Nanobody variants against a DUF4258 domain protein, worked through one at a time

The residue to look at first on this target is a strand phenylalanine with greasy neighbours and a great deal of charge around it. The target is a DUF4258 domain-containing protein from Candidatus Woesearchaeota, possibly one domain of a longer chain.

Target sequence: MSLRDKILGSEHVRERMEQRNISEKDIDAALNGEEISLDNGSTLRVGEVGDRHPSVVGDDITDYTVFNMTHKELVRYKRKHGAK

That phenylalanine is Phe67. Leu38, Leu44, Val57 and Met69 lie on strands too, and Tyr77 is on a helix. The same region holds the basic residues Arg16, Arg20, Lys72, Arg76 and Lys80, plus the acidic Glu73. So a binder meets both an oily patch and a charged rim.

The binder is a nanobody. Numbering is sequential along each chain, not an antibody scheme.

Starting binder: QVQLQESGGGLVQAGGSLRLSCAASERTDSIYAMGWFRQGPGKEREFAAAIIWSGGSTYYADSVKGRFTISRDNDKNTVYLQMNSLKPDDTAVYYCAAGQDSYFPPEEFEEMYDYWGQGTQVTVSS

Predicted starting complex, target first:
Amino acid sequence: MSLRDKILGSEHVRERMEQRNISEKDIDAALNGEEISLDNGSTLRVGEVGDRHPSVVGDDITDYTVFNMTHKELVRYKRKHGAK
Amino acid sequence: QVQLQESGGGLVQAGGSLRLSCAASERTDSIYAMGWFRQGPGKEREFAAAIIWSGGSTYYADSVKGRFTISRDNDKNTVYLQMNSLKPDDTAVYYCAAGQDSYFPPEEFEEMYDYWGQGTQVTVSS
């Protein structure tokens, strides 16, 4: 089962997609996007669709969720956690 | 749809205390976490504190650790922020927020909070 199949098969993810106006195309953009490790062990995947950053977070042990990240939030997060 | 209403803001002298309350509307079906964000004059909104509804785990920004305490009343769908040893830098509009996602760090991204209050002003005079 692919990661995409896991994410798009989740009722939780589908609910969040509807609530947050996130399409399957947005999910594909996130899955092909930059991966960032979070302090809690999850992986954040950030897409780019125009000026939007649809994002997927989670790992193989936990389930996943999806949300829209702002560009300013992404820059702030990378600065806080990221830098090489 | 969840509606959040903050109360308890006001003017207080430095070193003083305030207790903020945030009540969710009559029914909230799947809130995972509730928290407080604040926006000071000319600043971007920042995380202050959050509590996980199940289990009661708490999270704090470094700037408020040891001074602020978040708590909840499950029966009333209400969270409280006890703010002690207030400083002028704590002056801000304080926003209550609620999120339904159980899979994200509650302190990391405000975009994961789906419901927001209108805010309550806290002003700390020197």

All structures and binding outcomes here are calculated, and nobody has measured them. The model gives no trustworthy placement of the starting binder on the target, so its contacts can't be quoted. It is the first incumbent.

The first variant carries three CDR3 mutations: Tyr103→Phe, Met112→Phe and Tyr115→Leu. Versus the incumbent, predicted: worse. The incumbent stays. Neither binder has a reliable pose, so no contact explains this. One possible reason is that trading two tyrosines for purely oily side chains gives up hydroxyls that could hydrogen-bond.

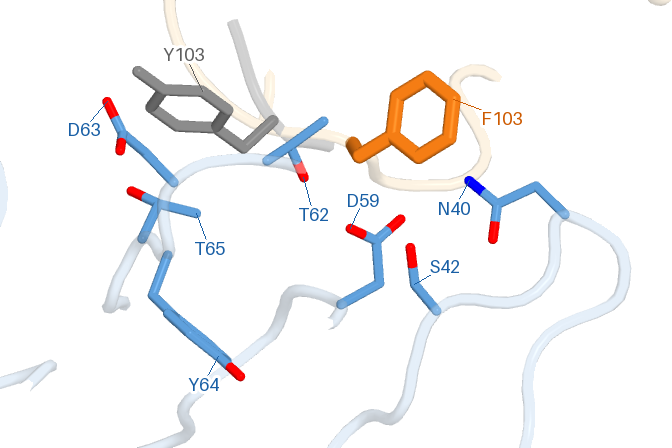
Tyr103→Phe in close-up, old side chain gray and new one orange, with target residues including Asn40, Asp63 and Thr65 in blue. Throughout, dashed lines are the polar contacts of just the one model drawn; the text goes by what most predictions agree on, which may be fewer bonds.

Next come Asp101→Gln, Glu111→Arg and Asp114→Ser, all in CDR3. This variant is probably the weaker binder, and the incumbent stays. Again the pose is unreliable before and after. All three mutations remove negative charge, which plausibly suits a target rim rich in arginine and lysine less well.

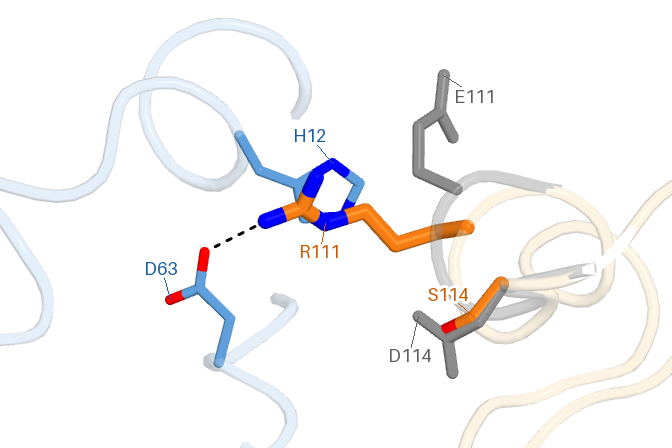
Glu111→Arg and Asp114→Ser in close-up, with target residues His12 and Asp63.

Now Asp101→Ser with Met112→Glu. Judged against the incumbent, the pair is predicted to diminish binding, so it is dropped. The contacts are uncertain on both sides. The likeliest chemical objection is that glutamate puts a charge where methionine offered an oily surface, but the two mutations aren't separated.

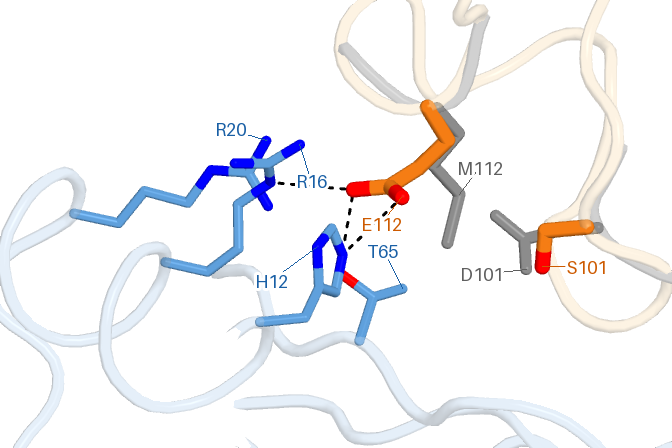
Asp101→Ser and Met112→Glu in close-up, with target residues His12, Arg16, Arg20 and Thr65.

Tyr103→Lys, Phe109→Asp and Glu111→Gln go in together. Swapping them in is expected to leave a weaker binder, and the incumbent holds. No pose can be relied on here either. Two aromatic rings become charged side chains, which may waste the target's oily patch.

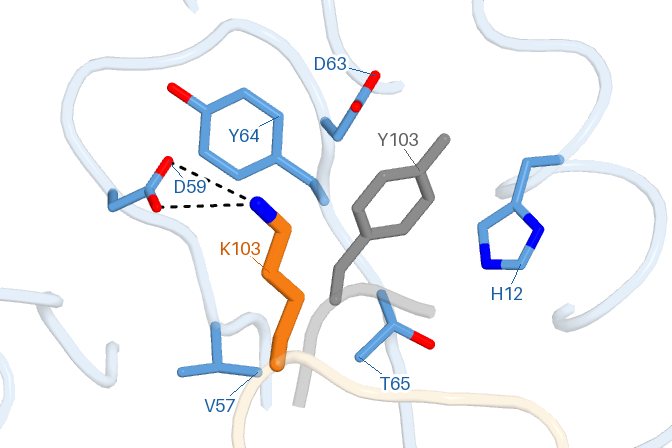
Tyr103→Lys in close-up, with target residues including Val57, Asp63 and Thr65.

A single mutation follows: Gln100→Asp, near the start of CDR3. This variant is predicted to be about as good a binder as the incumbent, which stays. With no dependable contacts for either side chain, all we can infer is that this position may tolerate a change from neutral to acidic.

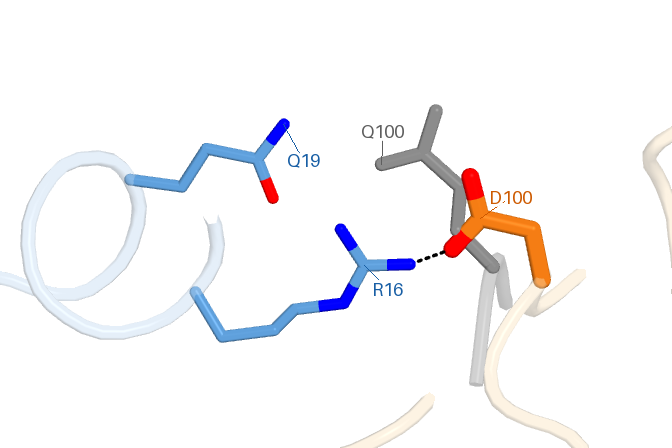
Gln100→Asp in close-up, with target residues Arg16 and Gln19.

Phe104→Leu is also tested alone. Versus the incumbent, predicted: about equivalent, and not carried forward. Phe104 has no reliable placement in the incumbent, while Leu104 is modelled against Val57 and Phe67. Both side chains are oily, which may be why little changes in this background.

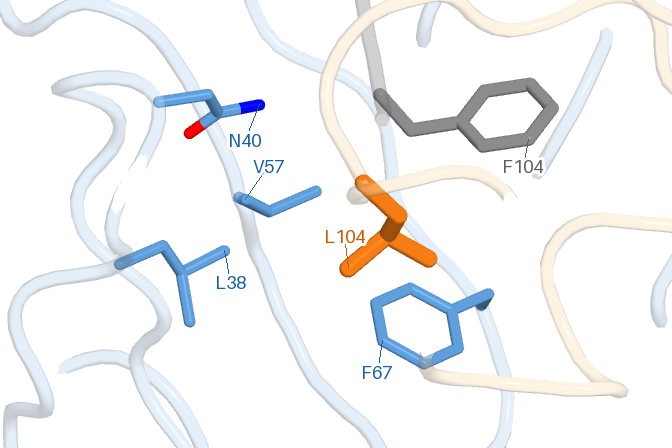
Phe104→Leu in close-up, with target residues Leu38, Asn40, Val57 and Phe67.

Asp101→Ala, Tyr103→Lys and Pro105→Gln make up the next variant. It is probably the weaker binder, so the incumbent remains. None of the three has a settled contact before or after. Losing an acid and gaining a lysine both push the loop toward positive charge, a doubtful move beside Arg16 and Arg20.

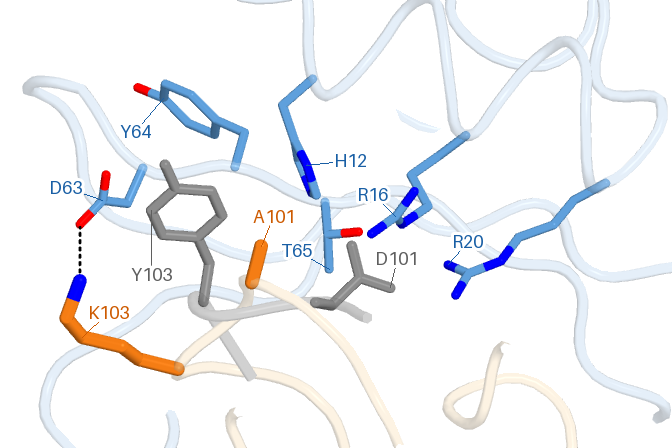
Asp101→Ala and Tyr103→Lys in close-up, with target residues including Arg16, Arg20, Asp63 and Thr65.

Further along CDR3 come Glu108→Ser, Glu111→Thr and Met112→Glu. Judged against the incumbent, this trio is predicted to diminish binding and is set aside. The pose is too uncertain to assign blame. As before, a charged residue replacing Met112 is a plausible cost, though the other two mutations could matter just as much.

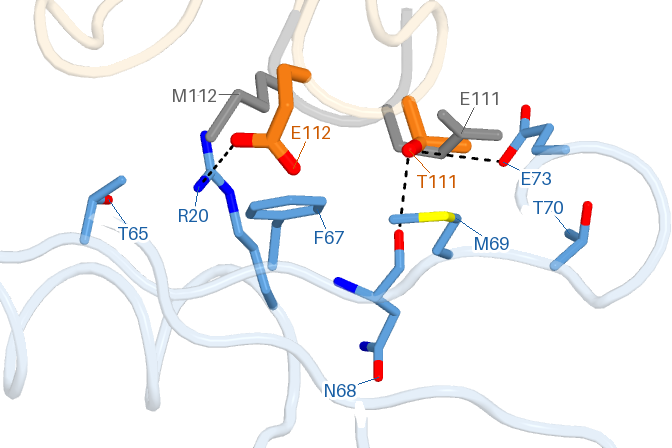
Glu111→Thr and Met112→Glu in close-up, with target residues including Phe67, Asn68 and Glu73.

Tyr103→His and Met112→Leu are paired next. Swapping them in is predicted to leave a far stronger binder, and this becomes the incumbent. A confident pose appears as well. His103 packs against Val57 and Thr65, and its side chain hydrogen-bonds to the backbone of Asp63. Leu112 rests on Phe67. Histidine can be both flat and polar, which plausibly suits this mixed spot, but the pair shares the credit.

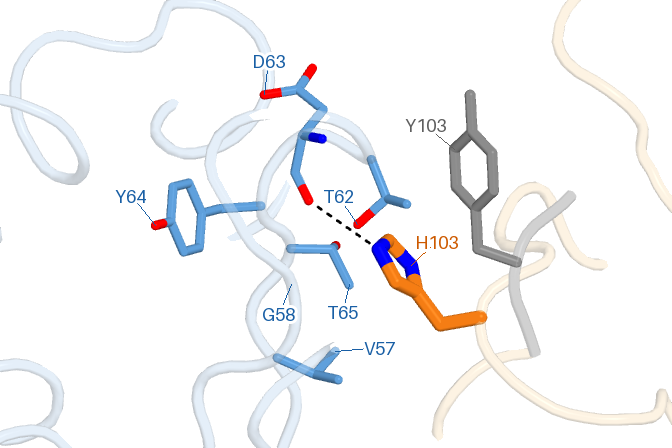
Tyr103→His in close-up, with target residues including Val57, Thr62, Asp63 and Thr65.

On that background, Gln100→Glu and Glu108→Asp are tried. The variant is predicted to be a worse binder than the incumbent, which stays. Gln100 hydrogen-bonds to and packs on Arg16; Glu100 forms a salt bridge there instead. Glu108 has salt bridges to Arg76 and Lys80 and a hydrogen bond to His81. Asp108 keeps the Lys80 bridge, the packing on Tyr77 and the backbone hydrogen bond to Arg76, but loses the rest, perhaps because it is shorter. Phe104 also loses Leu38, Leu44 and Val57, while His103 picks up contacts with Asn40, Thr62 and Tyr64.

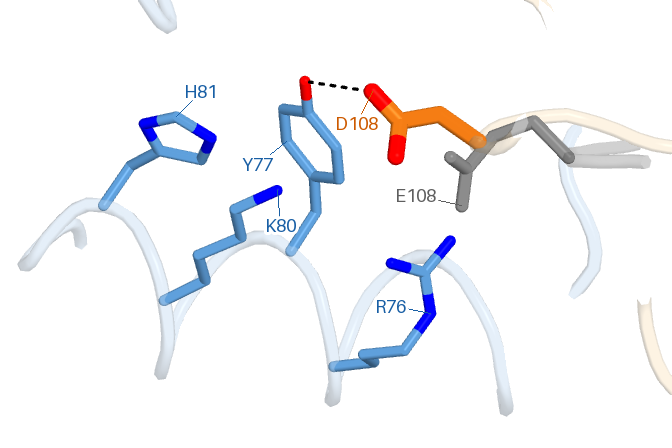
Glu108→Asp in close-up, with target residues Arg76, Tyr77, Lys80 and His81.

Glu111→Ser stands alone. Versus the incumbent, predicted: better, so it is carried forward. Glu111 sits close to the target's Glu73, like charge near like charge. Ser111 instead hydrogen-bonds to Glu73, through its backbone as well, and its side chain reaches the backbone of Asn68. The backbone of Glu110 also gains a hydrogen bond to Glu73. Relief of repulsion is a reasonable inference.

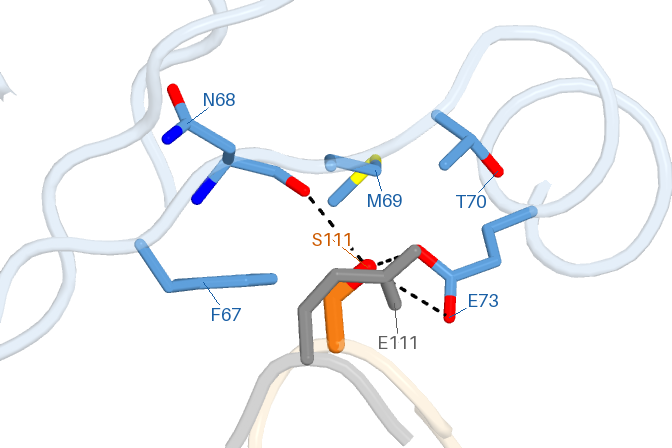
Glu111→Ser in close-up, with target residues including Phe67, Asn68 and Glu73.

Asp101→Ser and Ser111→Thr follow. This variant is probably a far weaker binder, and the incumbent stays. Asp101 has salt bridges to Arg16 and Arg20 and contacts Thr65; Ser101 keeps only a marginal touch on Thr65. Thr111 holds on to Glu73 but loses the backbone of Asn68, possibly because it is bulkier. Phe104 drops Leu38 and Leu44, and His103 trades Thr65 for Thr62. Which mutation does the harm isn't resolved.

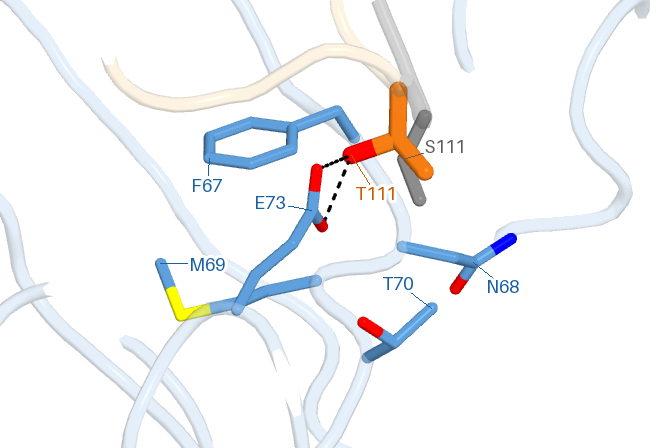
Ser111→Thr in close-up, with target residues including Asn68, Met69 and Glu73.

Phe109→Tyr and Asp114→Glu look like small changes. Judged against the incumbent, they are predicted to diminish binding greatly, and they are dropped. Phe109 packs on Phe67, Met69, Glu73 and Tyr77, and Asp114 has a salt bridge with Arg20. In the variant neither replacement can be placed with confidence. Tyrosine's extra hydroxyl may fit poorly in a largely oily contact, but Glu114 may share the blame.

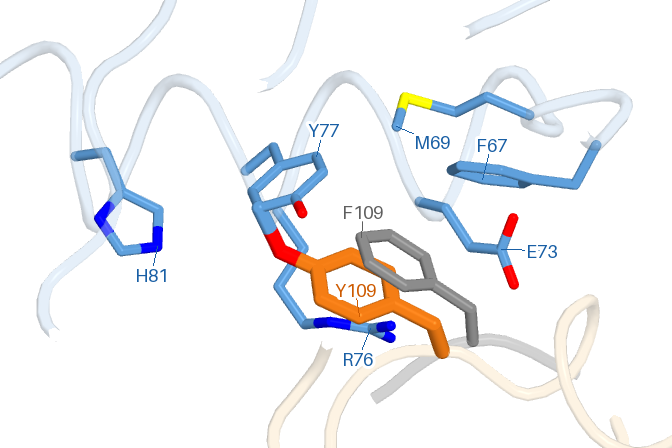
Phe109→Tyr in close-up, with target residues including Phe67, Met69, Glu73 and Tyr77.

Phe104→Leu returns, now with Asp114→His. Swapping in both is expected to leave a far weaker binder, so the incumbent stands. Phe104 covers Leu38, Leu44, Val57, Phe67 and Tyr77; Leu104, being smaller, keeps only Val57 and Phe67. His114 still contacts Arg20 but without the salt bridge. His103 gains Asn40, Ser42 and Gly58 and loses Thr65, while Gln100 leaves Arg16 and Phe109 leaves Phe67.

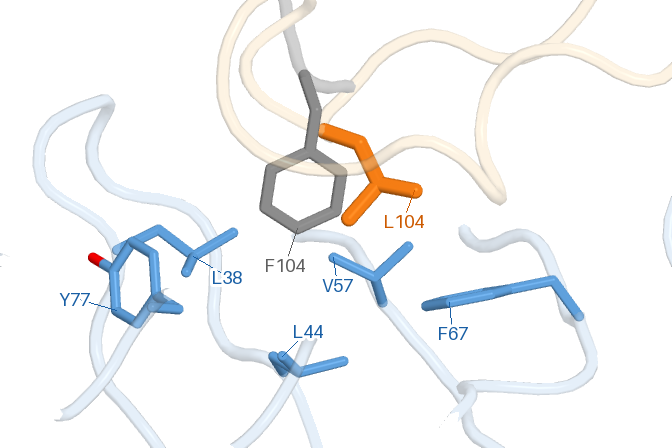
Phe104→Leu in close-up, with target residues Leu38, Leu44, Val57, Phe67 and Tyr77.

The next variant spans all three loops: Met34→Val in CDR1, Gly55→Ser in CDR2 and Gln100→Gly in CDR3. It is predicted to be a better binder than the incumbent and replaces it. Positions 34 and 55 have no steady target contact before or after, and Gly100 gives up Gln100's packing on Arg16. Elsewhere His103 gains Gly58 and Thr62, and Asp114 gains Gln19, yet Asp101 loses its salt bridges and its hydrogen bond to Thr65. These contacts don't clearly explain the gain.

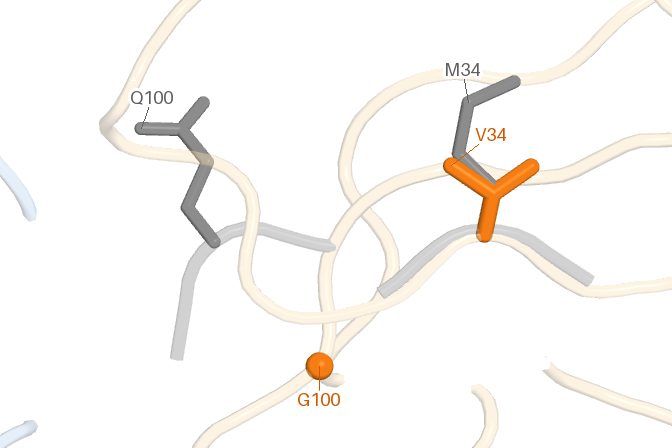
Met34→Val and Gln100→Gly in close-up, with no target residue near enough to be drawn.

Ser30→Thr in CDR1 joins Asp101→Val and Phe104→Gln. Versus the incumbent, predicted: far worse, so it goes no further. Thr30 packs on Arg16, where Ser30 has only a slight contact, and Val101 still packs on Thr65 as Asp101 does. Gln104 gains hydrogen bonds to Asn40 and Ser42 but keeps only Val57 from Phe104's oily contacts. Phe109 shifts onto Leu38 and Leu44, and His103 loses Val57, Gly58 and Thr62. A polar side chain in place of an aromatic ring is the likeliest problem.

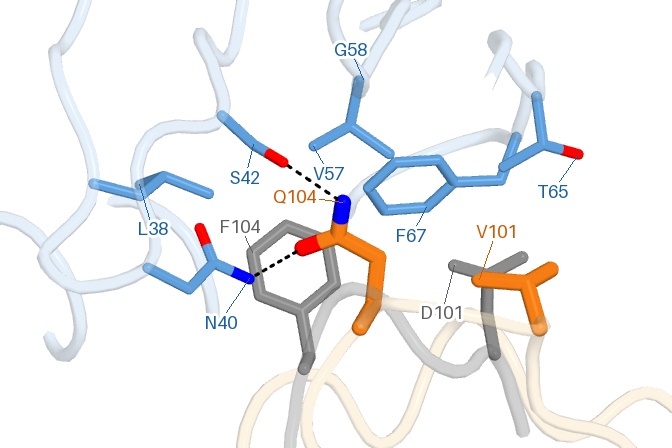
Asp101→Val and Phe104→Gln in close-up, with target residues including Asn40, Ser42, Val57 and Thr65.

Phe104→Ile and Glu108→Leu are the next pair. This variant is probably a far weaker binder, and the incumbent is kept. Ile104 packs on Val57 and Thr65 only. Leu108 has a marginal contact with Leu38, replacing Glu108's salt bridge to Lys80, packing on Tyr77 and backbone hydrogen bond to Arg76. The whole pose shifts: framework Glu44 swaps Lys72 for Arg76, Asp101 turns to His12 and Arg16, and His103 loses Val57. Losing both a ring and a charge probably hurts, in unknown proportions.

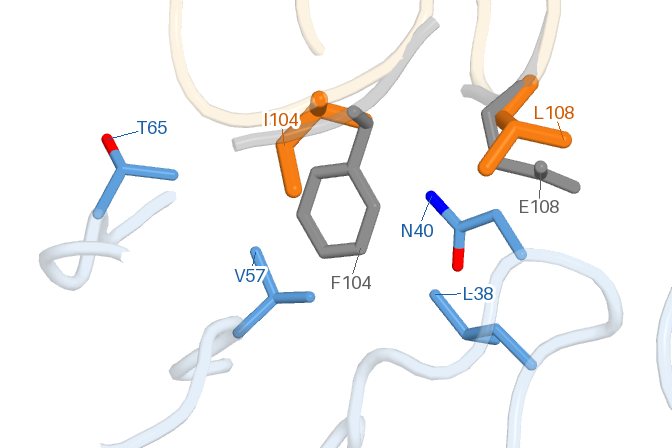
Phe104→Ile and Glu108→Leu in close-up, with target residues Leu38, Asn40, Val57 and Thr65.

That leaves the variant with Met34→Val, Gly55→Ser and Gln100→Gly, built on Tyr103→His, Met112→Leu and Glu111→Ser, as the overall best. It is predicted to bind far better than the starting design.

Final binder: QVQLQESGGGLVQAGGSLRLSCAASERTDSIYAVGWFRQGPGKEREFAAAIIWSSGSTYYADSVKGRFTISRDNDKNTVYLQMNSLKPDDTAVYYCAAGGDSHFPPEEFESLYDYWGQGTQVTVSS

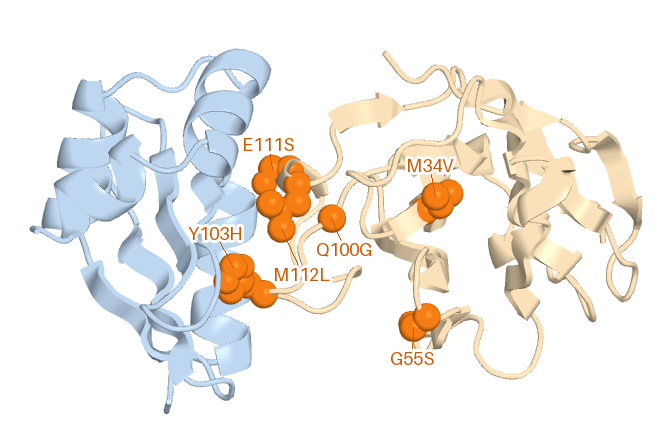
The whole final complex, target pale blue and binder pale orange, with the side chains that differ from the start as orange spheres.

So what does this target want? The predictions favor aromatic, oily side chains at 104 and 109, over the patch formed by Leu38, Leu44, Val57, Phe67, Met69 and Tyr77. Keep Phe at both. Leu104 was neutral alone in the starting background, but every later replacement of either Phe came in a losing combination. Leu112 adds to the oily contact on Phe67, and glutamate there is best avoided.

Position 103 favors histidine, which combines packing with hydrogen bonds around Thr62 and Asp63, though its benefit was only seen together with Leu112. Position 111 has the clearest lesson: small, polar serine beats glutamate beside Glu73, and threonine appeared only in losing variants.

Around the basic rim, keep the acids: Glu108 for Lys80, Asp114 for Arg20, and framework Glu44 for Lys72, which was never mutated. Asp101 also looks worth keeping, although its salt bridges are absent from the final pose. Position 100 seems more tolerant. Avoid trimming the aromatics, adding polarity to the oily patch, or placing an acid against Glu73.